# Designing a nanobody against a polysaccharide biosynthesis domain-containing protein

The target is a polysaccharide biosynthesis domain-containing protein from Neoptera.

Target sequence: MKILCSVDPKHLKLTPHDDLIYKSFREVFPNLSIAKLNEDEMKSPEGKNKWRPFCEQFKDIIEDYSMGTLLRADCTDEYSEQNSILATRIQFYAIELARNREGLNDLIRQKFKPKKLTKNS

Starting nanobody, numbered sequentially rather than by an antibody scheme: QVQLAESGGGLVQAGGSLRLSCAASGRTSSILNMGWFRQAPGKERDFVAGIIVRVGATYYADSVKGRFTITRDNYKNTLYLQMDSLKPEDTAVYYCKGLDVRGSDGYVIDVWGQGTLVTVSS

The predicted pose of the binder on its target:
């Protein structure tokens, strides 16, 4: 298997609907800072009231949209107990697509690319 | 509340075309998505095509991609489904759906039309 590569994060596909997810995300959250996420803001009543309608738009589009998954809070570091937020899968896709397309994951991929095994959860 | 009313169904021969319409009325500014679903006899209701209203982005089931086109007229609050190259397998009741934001707490509900029958004969 030759998956190793040096794939540019801006071109990684996460779903068949990545463009739709990214466009919708930045329309709803044009200025949300995604390099370091604030879990308390995301999980606050105000945050949930904004995230809920966004996420529900994908109920008929992304089969696993509401499943729980882990999302790095700081995109410059690997997953760890201190750098993980429990989120829905559509939140993960939206934020990671935006991180990839906006160049925020470029540094971490260069740091960890060939020298290390991925860290297990 | 939002109400949806479909029209344009009918009988058509394979290879033919139909255009379905879905007029939205009431408080339509709260609609996030609109889409078309269909239900053949004895089957579950399946997704056909949708549009995210605010960005105008469209998405399609694989079985209709390239043959069906969804559009929306923002001024008339009317959703259309242009169905070309129809096959007998497209025979179904077609339903318009809106995803509507209910109140200030961000909860959403599905709003459905009554359906319109499309029959494609061989």
């Amino acid at each position: 298997m030759k998956i190793l590569c040096s794939v540019d994060p801006k071109h990684l596909k996460l779903t068949p609907h990545d463009d739709l997810i990214y466009k919708s995300f930045r329309e709803v959250f044009p200025n949300l800072s995604i390099a370091k996420l604030n879990e308390d803001e995301m999980k606050s009543p105000e945050g949930k009231n904004k995230w809920r309608p966004f996420c529900e738009q994908f109920k008929d589009i992304i089969e696993d949209y509401s499943m729980g998954t882990l999302l790095r809070a700081d995109c410059t570091d690997e997953y760890s107990e201190q750098n993980s937020i429990l989120a829905t899968r559509i939140q993960f896709y939206a934020i990671e697509l935006a991180r990839n397309r906006e160049g925020l994951n470029d540094l971490i991929r260069q740091k960890f690319k060939p020298k290390k095994l991925t860290k297990n959860s | 509340q939002v109400q949806l009313a479909e029209s344009g169904g009918g009988l058509v021969q394979a290879g033919g075309s139909l255009r379905l319409s879905c007029a939205a009325s009431g408080r339509t500014s709260s609609i996030l998505n609109m889409g078309w679903f269909r239900q053949a006899p004895g089957k579950e209701r399946d997704f056909v095509a949708g549009i995210i209203v605010r960005v105008g982005a469209t998405y399609y089931a694989d079985s209709v991609k390239g043959r069906f086109t969804i559009t929306r007229d923002n001024y008339k609050n009317t959703l259309y489904l242009q169905m070309d190259s129809l096959k007998p397998e497209d025979t179904a009741v077609y339903y318009c759906k809106g995803l509507d934001v209910r109140g200030s707490d961000g909860y959403v509900i599905d709003v459905w039309g009554q359906g319109t029958l499309v029959t494609v004969s061989s």

All structures and binding outcomes here are computed predictions, not measurements.

1. Is the V55T/Y107W/D110E variant predicted to bind more weakly or more strongly than the reference, the best design so far and for now the starting nanobody? Far more weakly, by prediction. In the reference, the binder's Val55 in CDR2 rests against target Lys23 and Glu27. In CDR3, its Tyr107 lies against target Arg52 and its Asp110 forms a salt bridge with target Lys59. The variant cannot be placed reliably on the target, and the blame cannot be divided among its replacements.

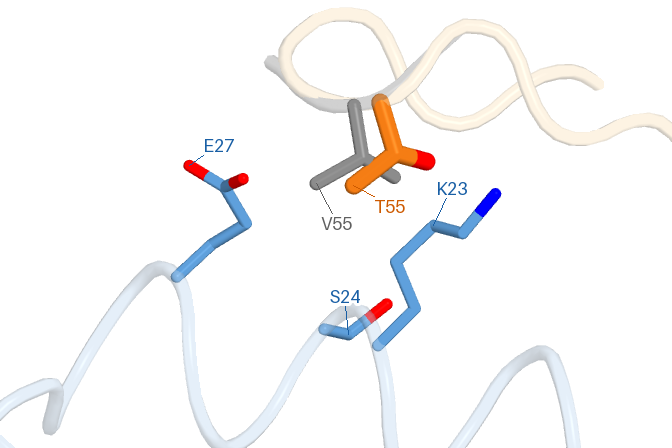
V55T beside target Lys23, Ser24 and Glu27, with the old side chain in gray, the new one in orange and target residues in blue. In every panel, a dashed line is a polar contact in that particular model; a bond that most other predictions lack is treated as absent in the text.

2. True or false: the I52G variant would outperform the reference. False, it is predicted to fall far short. The binder's Ile52, in CDR2, sits against target Leu20 and Phe58, and with glycine there no dependable binding arrangement emerges. Glycine has no side chain, so it probably leaves this hydrophobic patch uncovered and may also loosen the loop.

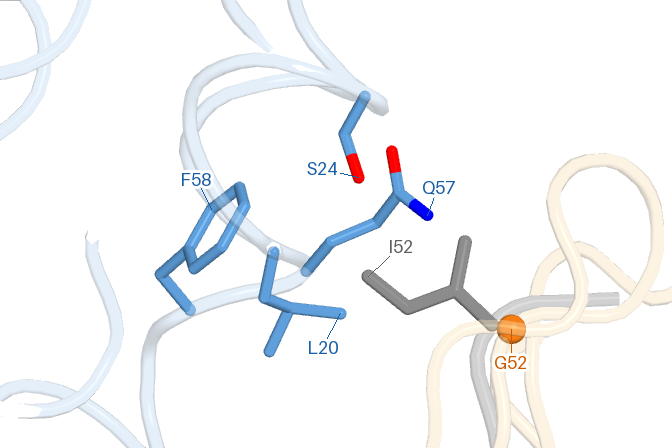
I52G laid onto the reference pose, with target Leu20, Ser24, Gln57 and Phe58.

3. Does L99Y compromise modelled binding relative to the reference? Yes, the predicted loss is large. The binder's Leu99, in CDR3, nestles against Glu56 and Gln57 on a target helix. The variant's position on the target is uncertain, but a plausible inference is that the longer, rigid tyrosine does not fit the space that leucine fills.

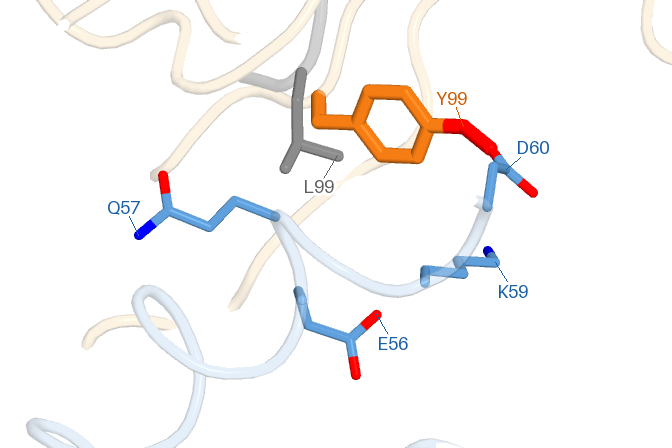
L99Y beside target Glu56, Gln57, Lys59 and Asp60.

4. Is predicted binding impaired by L32I/L99E? Yes, modelled binding is badly impaired. In the reference, the binder's Leu32 in CDR1 meets target Pro53 and Gln57, on the helix that its Leu99 also touches. The variant finds no convincing placement. Glutamate could be repelled by target Glu56 and Asp60, although isoleucine's different branching may contribute too.

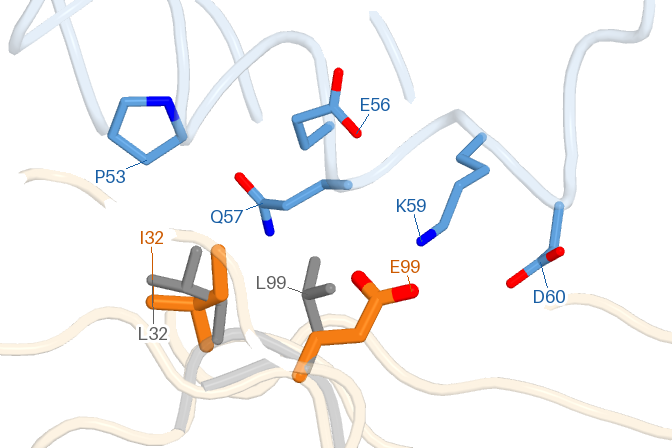
L32I/L99E laid onto the reference pose, with target Pro53, Glu56, Gln57, Lys59 and Asp60.

5. Is the L99N variant expected to bind more weakly than the reference, or more strongly? Much more weakly, as computed. Asparagine is close to leucine in size but polar, and no trustworthy complex is obtained with it. Together with the tyrosine result, this suggests that the spot against target Glu56 and Gln57 suits a medium-sized nonpolar side chain. Even polar residues offer carbon atoms to lean on.

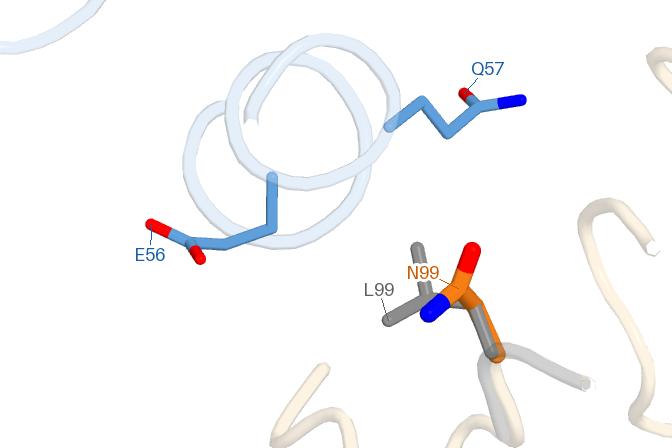
L99N laid onto the reference pose, with target Glu56 and Gln57.

6. True or false: S29F/L32I/L99E is predicted to bind better than the reference. False, it is expected to do far worse. The binder's Ser29, in CDR1, has no consistent contact with the target, and the variant again lacks a reliable placement. Adding phenylalanine there does not make up for replacing the leucines that cover target Pro53, Glu56 and Gln57.

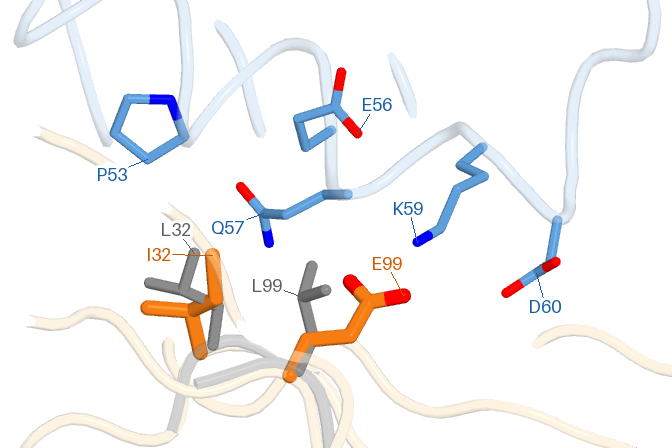
The L32I and L99E replacements laid onto the reference pose, near target Pro53, Glu56, Gln57, Lys59 and Asp60.

7. Does I52F compromise modelled binding relative to the reference? No, it is a large predicted improvement. The binder's Phe52 keeps isoleucine's contacts with target Leu20 and Phe58 and also reaches target Ser24, Gln57 and Ile61. The broad ring seems to fill this largely hydrophobic patch more completely, outweighing the loss of packing and a hydrogen bond between the binder's Asn33 and target Gln57. This variant becomes the reference.

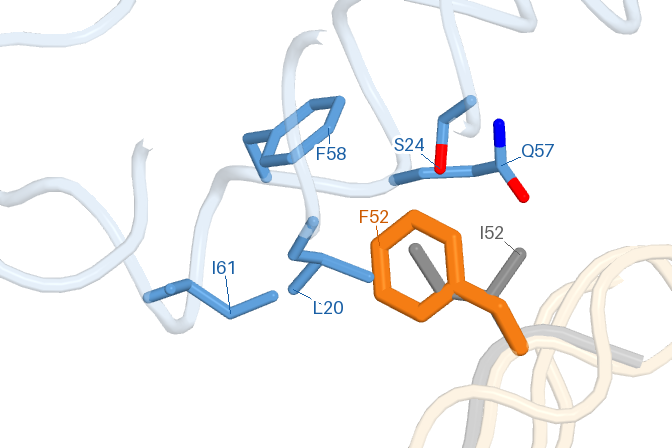
I52F among target Leu20, Ser24, Gln57, Phe58 and Ile61.

8. Is computed binding impaired by G106L/D110W? Yes, severely, according to the prediction. In CDR3, Leu106 settles against target Asn49, which glycine only grazes. The binder's Trp110 touches and hydrogen bonds to target Glu56, but aspartate's salt bridge with target Lys59 is gone. Elsewhere, the binder's Arg54 loses its salt bridge with target Glu27, and its Asn33 loses a hydrogen bond to the backbone of target Gln57. The new contacts apparently cannot repay these losses.

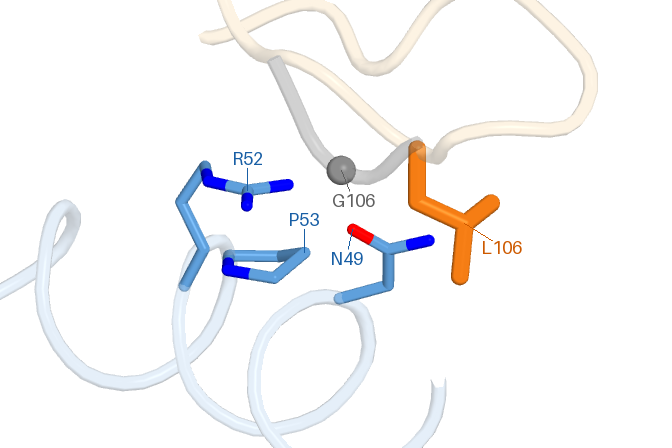
G106L beside target Asn49, Arg52 and Pro53.

9. Would F52H/R54V/L99K make modelled binding weaker or stronger? Far weaker, the prediction says, with no settled position on the target. Histidine puts a smaller, polar ring on the hydrophobic patch, valine cannot keep the salt bridge to target Glu27, and lysine puts a charge where leucine meets target Glu56 and Gln57. Any of these could be responsible.

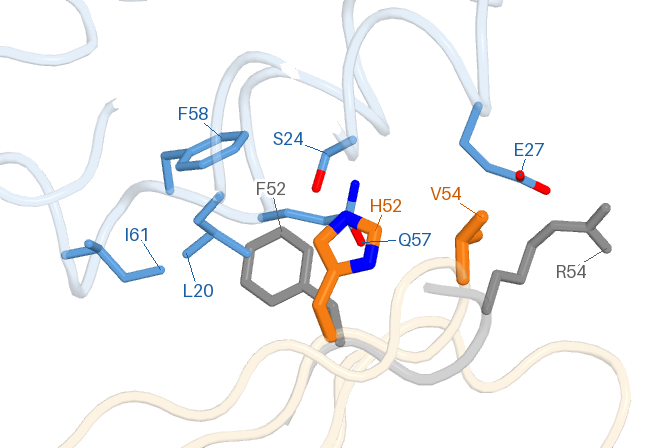
F52H and R54V laid onto the reference pose, with target Leu20, Ser24, Glu27, Gln57, Phe58 and Ile61.

10. True or false: the N33G/Y59R variant would outperform the reference. False, its computed binding is much poorer. In the reference, the binder's Asn33 in CDR1 hydrogen bonds to the backbone of target Gln57, and its Tyr59 in CDR2 covers target Ile61. Glycine cannot supply that side-chain bond, and arginine may suit a hydrophobic neighbor poorly, but the modelled complex is too uncertain to confirm either idea.

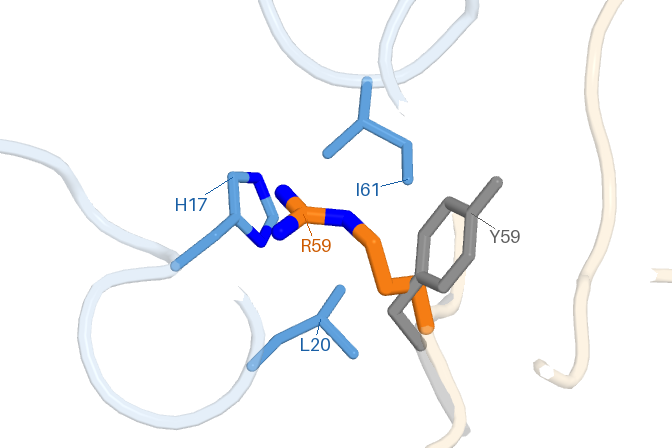
Y59R laid onto the reference pose, with target His17, Leu20 and Ile61.

11. Does V55I/V101L compromise computed binding relative to the reference? No, it is predicted to improve it. The binder's Ile55 stays against target Lys23 and Glu27 and adds Ser24, though valine's backbone hydrogen bond to Lys23 disappears. In CDR3, Leu101 rests on target Pro53, which valine hardly reaches. Both side chains grow by one carbon and may close small gaps, so the gain could come from either. Both are carried into the new reference.

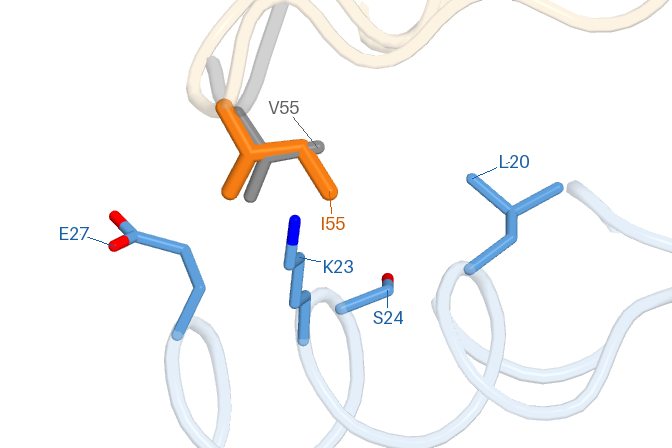
V55I beside target Leu20, Lys23, Ser24 and Glu27.

12. Is modelled binding impaired by L32H? Yes, a steep drop is predicted. The binder's Leu32 lies against target Pro53 and Gln57, whereas histidine only brushes Gln57. The binder's Asn33 gains contact with that glutamine, but its Ser104 loses a backbone hydrogen bond to target Asn49 and its Tyr107 leaves target Arg52. Leucine's nonpolar fit may therefore help seat CDR3 as well.

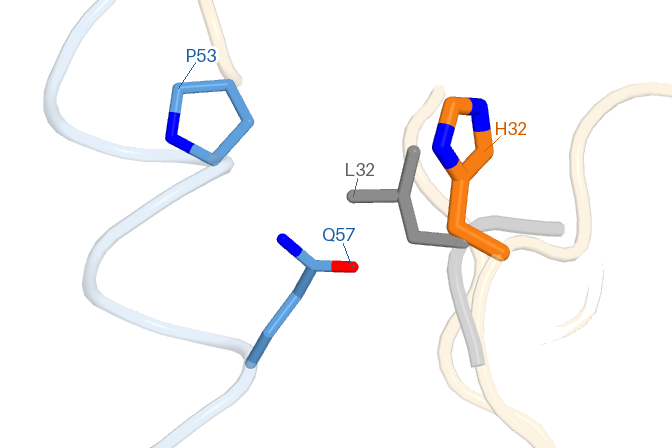
L32H beside target Pro53 and Gln57.

13. Is the N33S variant expected to bind more weakly than the reference, or more strongly? Probably neither, as the two are predicted to be roughly equal. The shorter serine gives up asparagine's hydrogen bond to the backbone of target Gln57 and scarcely meets that residue. The binder's Leu32 gains a backbone hydrogen bond to the same glutamine, which may compensate. The reference keeps Asn33.

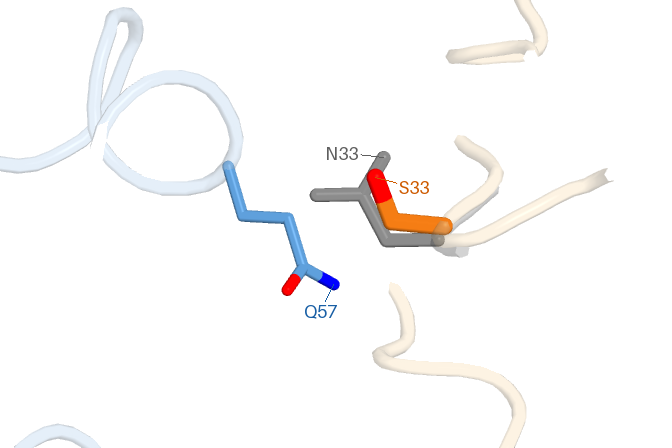
N33S beside target Gln57.

14. True or false: A57M/Y107F/V108T would outperform the reference. True, it is expected to bind better. In CDR2, Ala57 only skims target Leu20, while the long, flexible methionine stretches across target Asp19, Leu20 and Lys23. The binder's Phe107 stays against target Arg52, and its Thr108 keeps valine's contact with target Pro53 but not with Glu56. Methionine's added coverage is a tempting explanation, though no variant isolates it. All three replacements enter the reference.

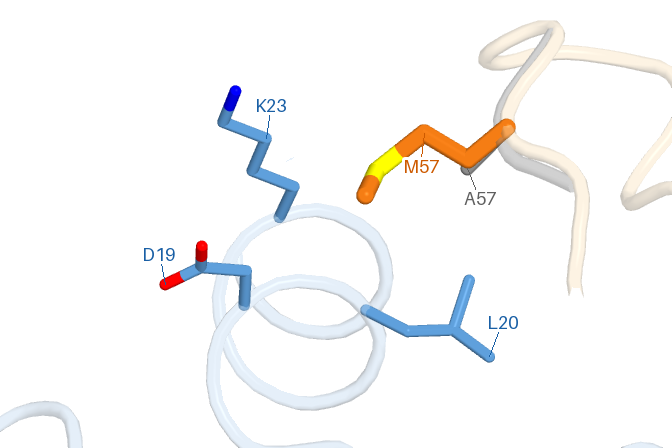
A57M beside target Asp19, Leu20 and Lys23.

15. Does N33S/I55D/M57P compromise predicted binding relative to the reference? Yes, heavily, as modelled. The binder's Asp55 loses isoleucine's contacts with target Lys23 and Ser24 and puts a negative charge next to target Glu27. Its Pro57 reaches target Leu20 but not Asp19 or Lys23. Its Ser33 makes the same hydrogen bond trade that is neutral in variant 13, so charge repulsion and lost coverage in CDR2 are the likelier causes.

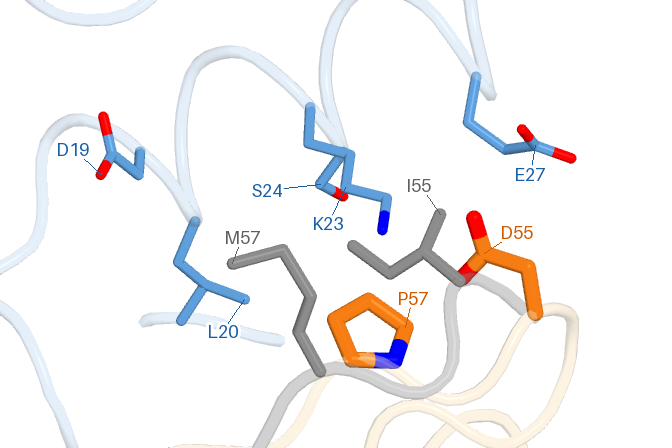
I55D and M57P beside target Asp19, Leu20, Lys23, Ser24 and Glu27.

16. Is computed binding impaired by F107V? No, predicted binding is about the same. The binder's Phe107 lies against target Arg52, while valine makes no lasting contact with the target. The contacts alone do not explain the tie, which suggests that this ring contributes little. The reference keeps Phe107.

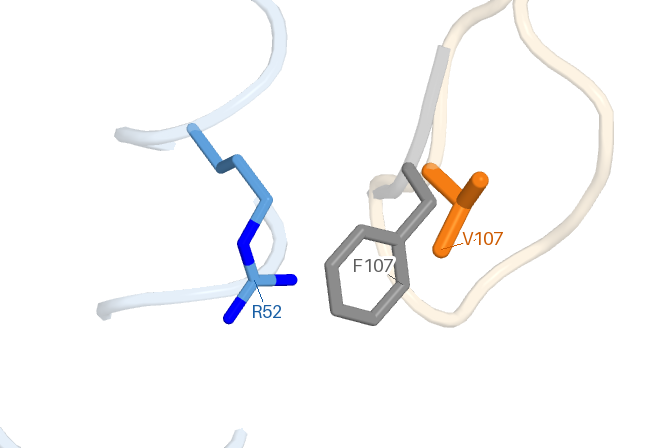
F107V beside target Arg52.

The best design overall is variant 14, which carries I52F/V55I/A57M/V101L/Y107F/V108T and is predicted to bind far better than the starting nanobody, with a confidently modelled interface.

Final sequence: QVQLAESGGGLVQAGGSLRLSCAASGRTSSILNMGWFRQAPGKERDFVAGIFVRIGMTYYADSVKGRFTITRDNYKNTLYLQMDSLKPEDTAVYYCKGLDLRGSDGFTIDVWGQGTLVTVSS

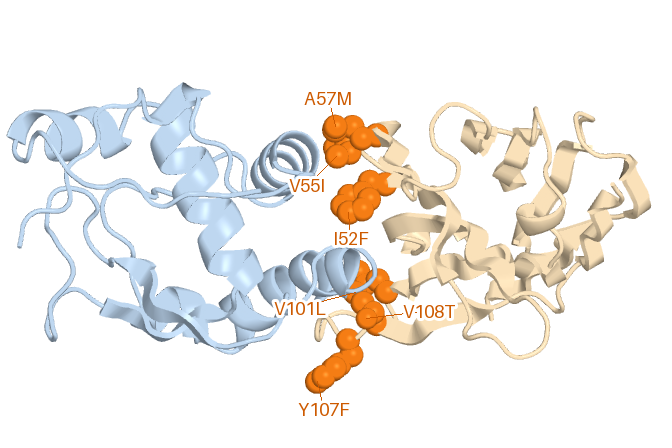
The whole final complex, with the target in pale blue, the binder in pale orange and the side chains that differ from the start as orange spheres.

The predictions favor a binder whose CDR2 covers the hydrophobic patch around target Leu20 and Phe58. Phenylalanine at binder position 52 is the clearest gain. The binder's Ile55 and Met57 extend that coverage along the target helix from Asp19 to Glu27, and its Leu101 adds contact with target Pro53, although each arrives alongside other replacements. Against the target helix bearing Pro53, Glu56 and Gln57, leucine is favored at binder positions 32 and 99.

Around this core, the favored design keeps salt bridges from binder Arg54, Lys97 and Asp110 to target Glu27, Asp60 and Lys59, respectively, though none is tested alone. Binder position 33 tolerates serine, and position 107 tolerates valine. The predictions argue most directly against glycine at binder position 52, histidine at 32, and tyrosine or asparagine at 99. On the less direct evidence of combined replacements, they also discourage giving up salt bridges, placing a charge at binder position 99, or setting an acidic side chain beside target Glu27.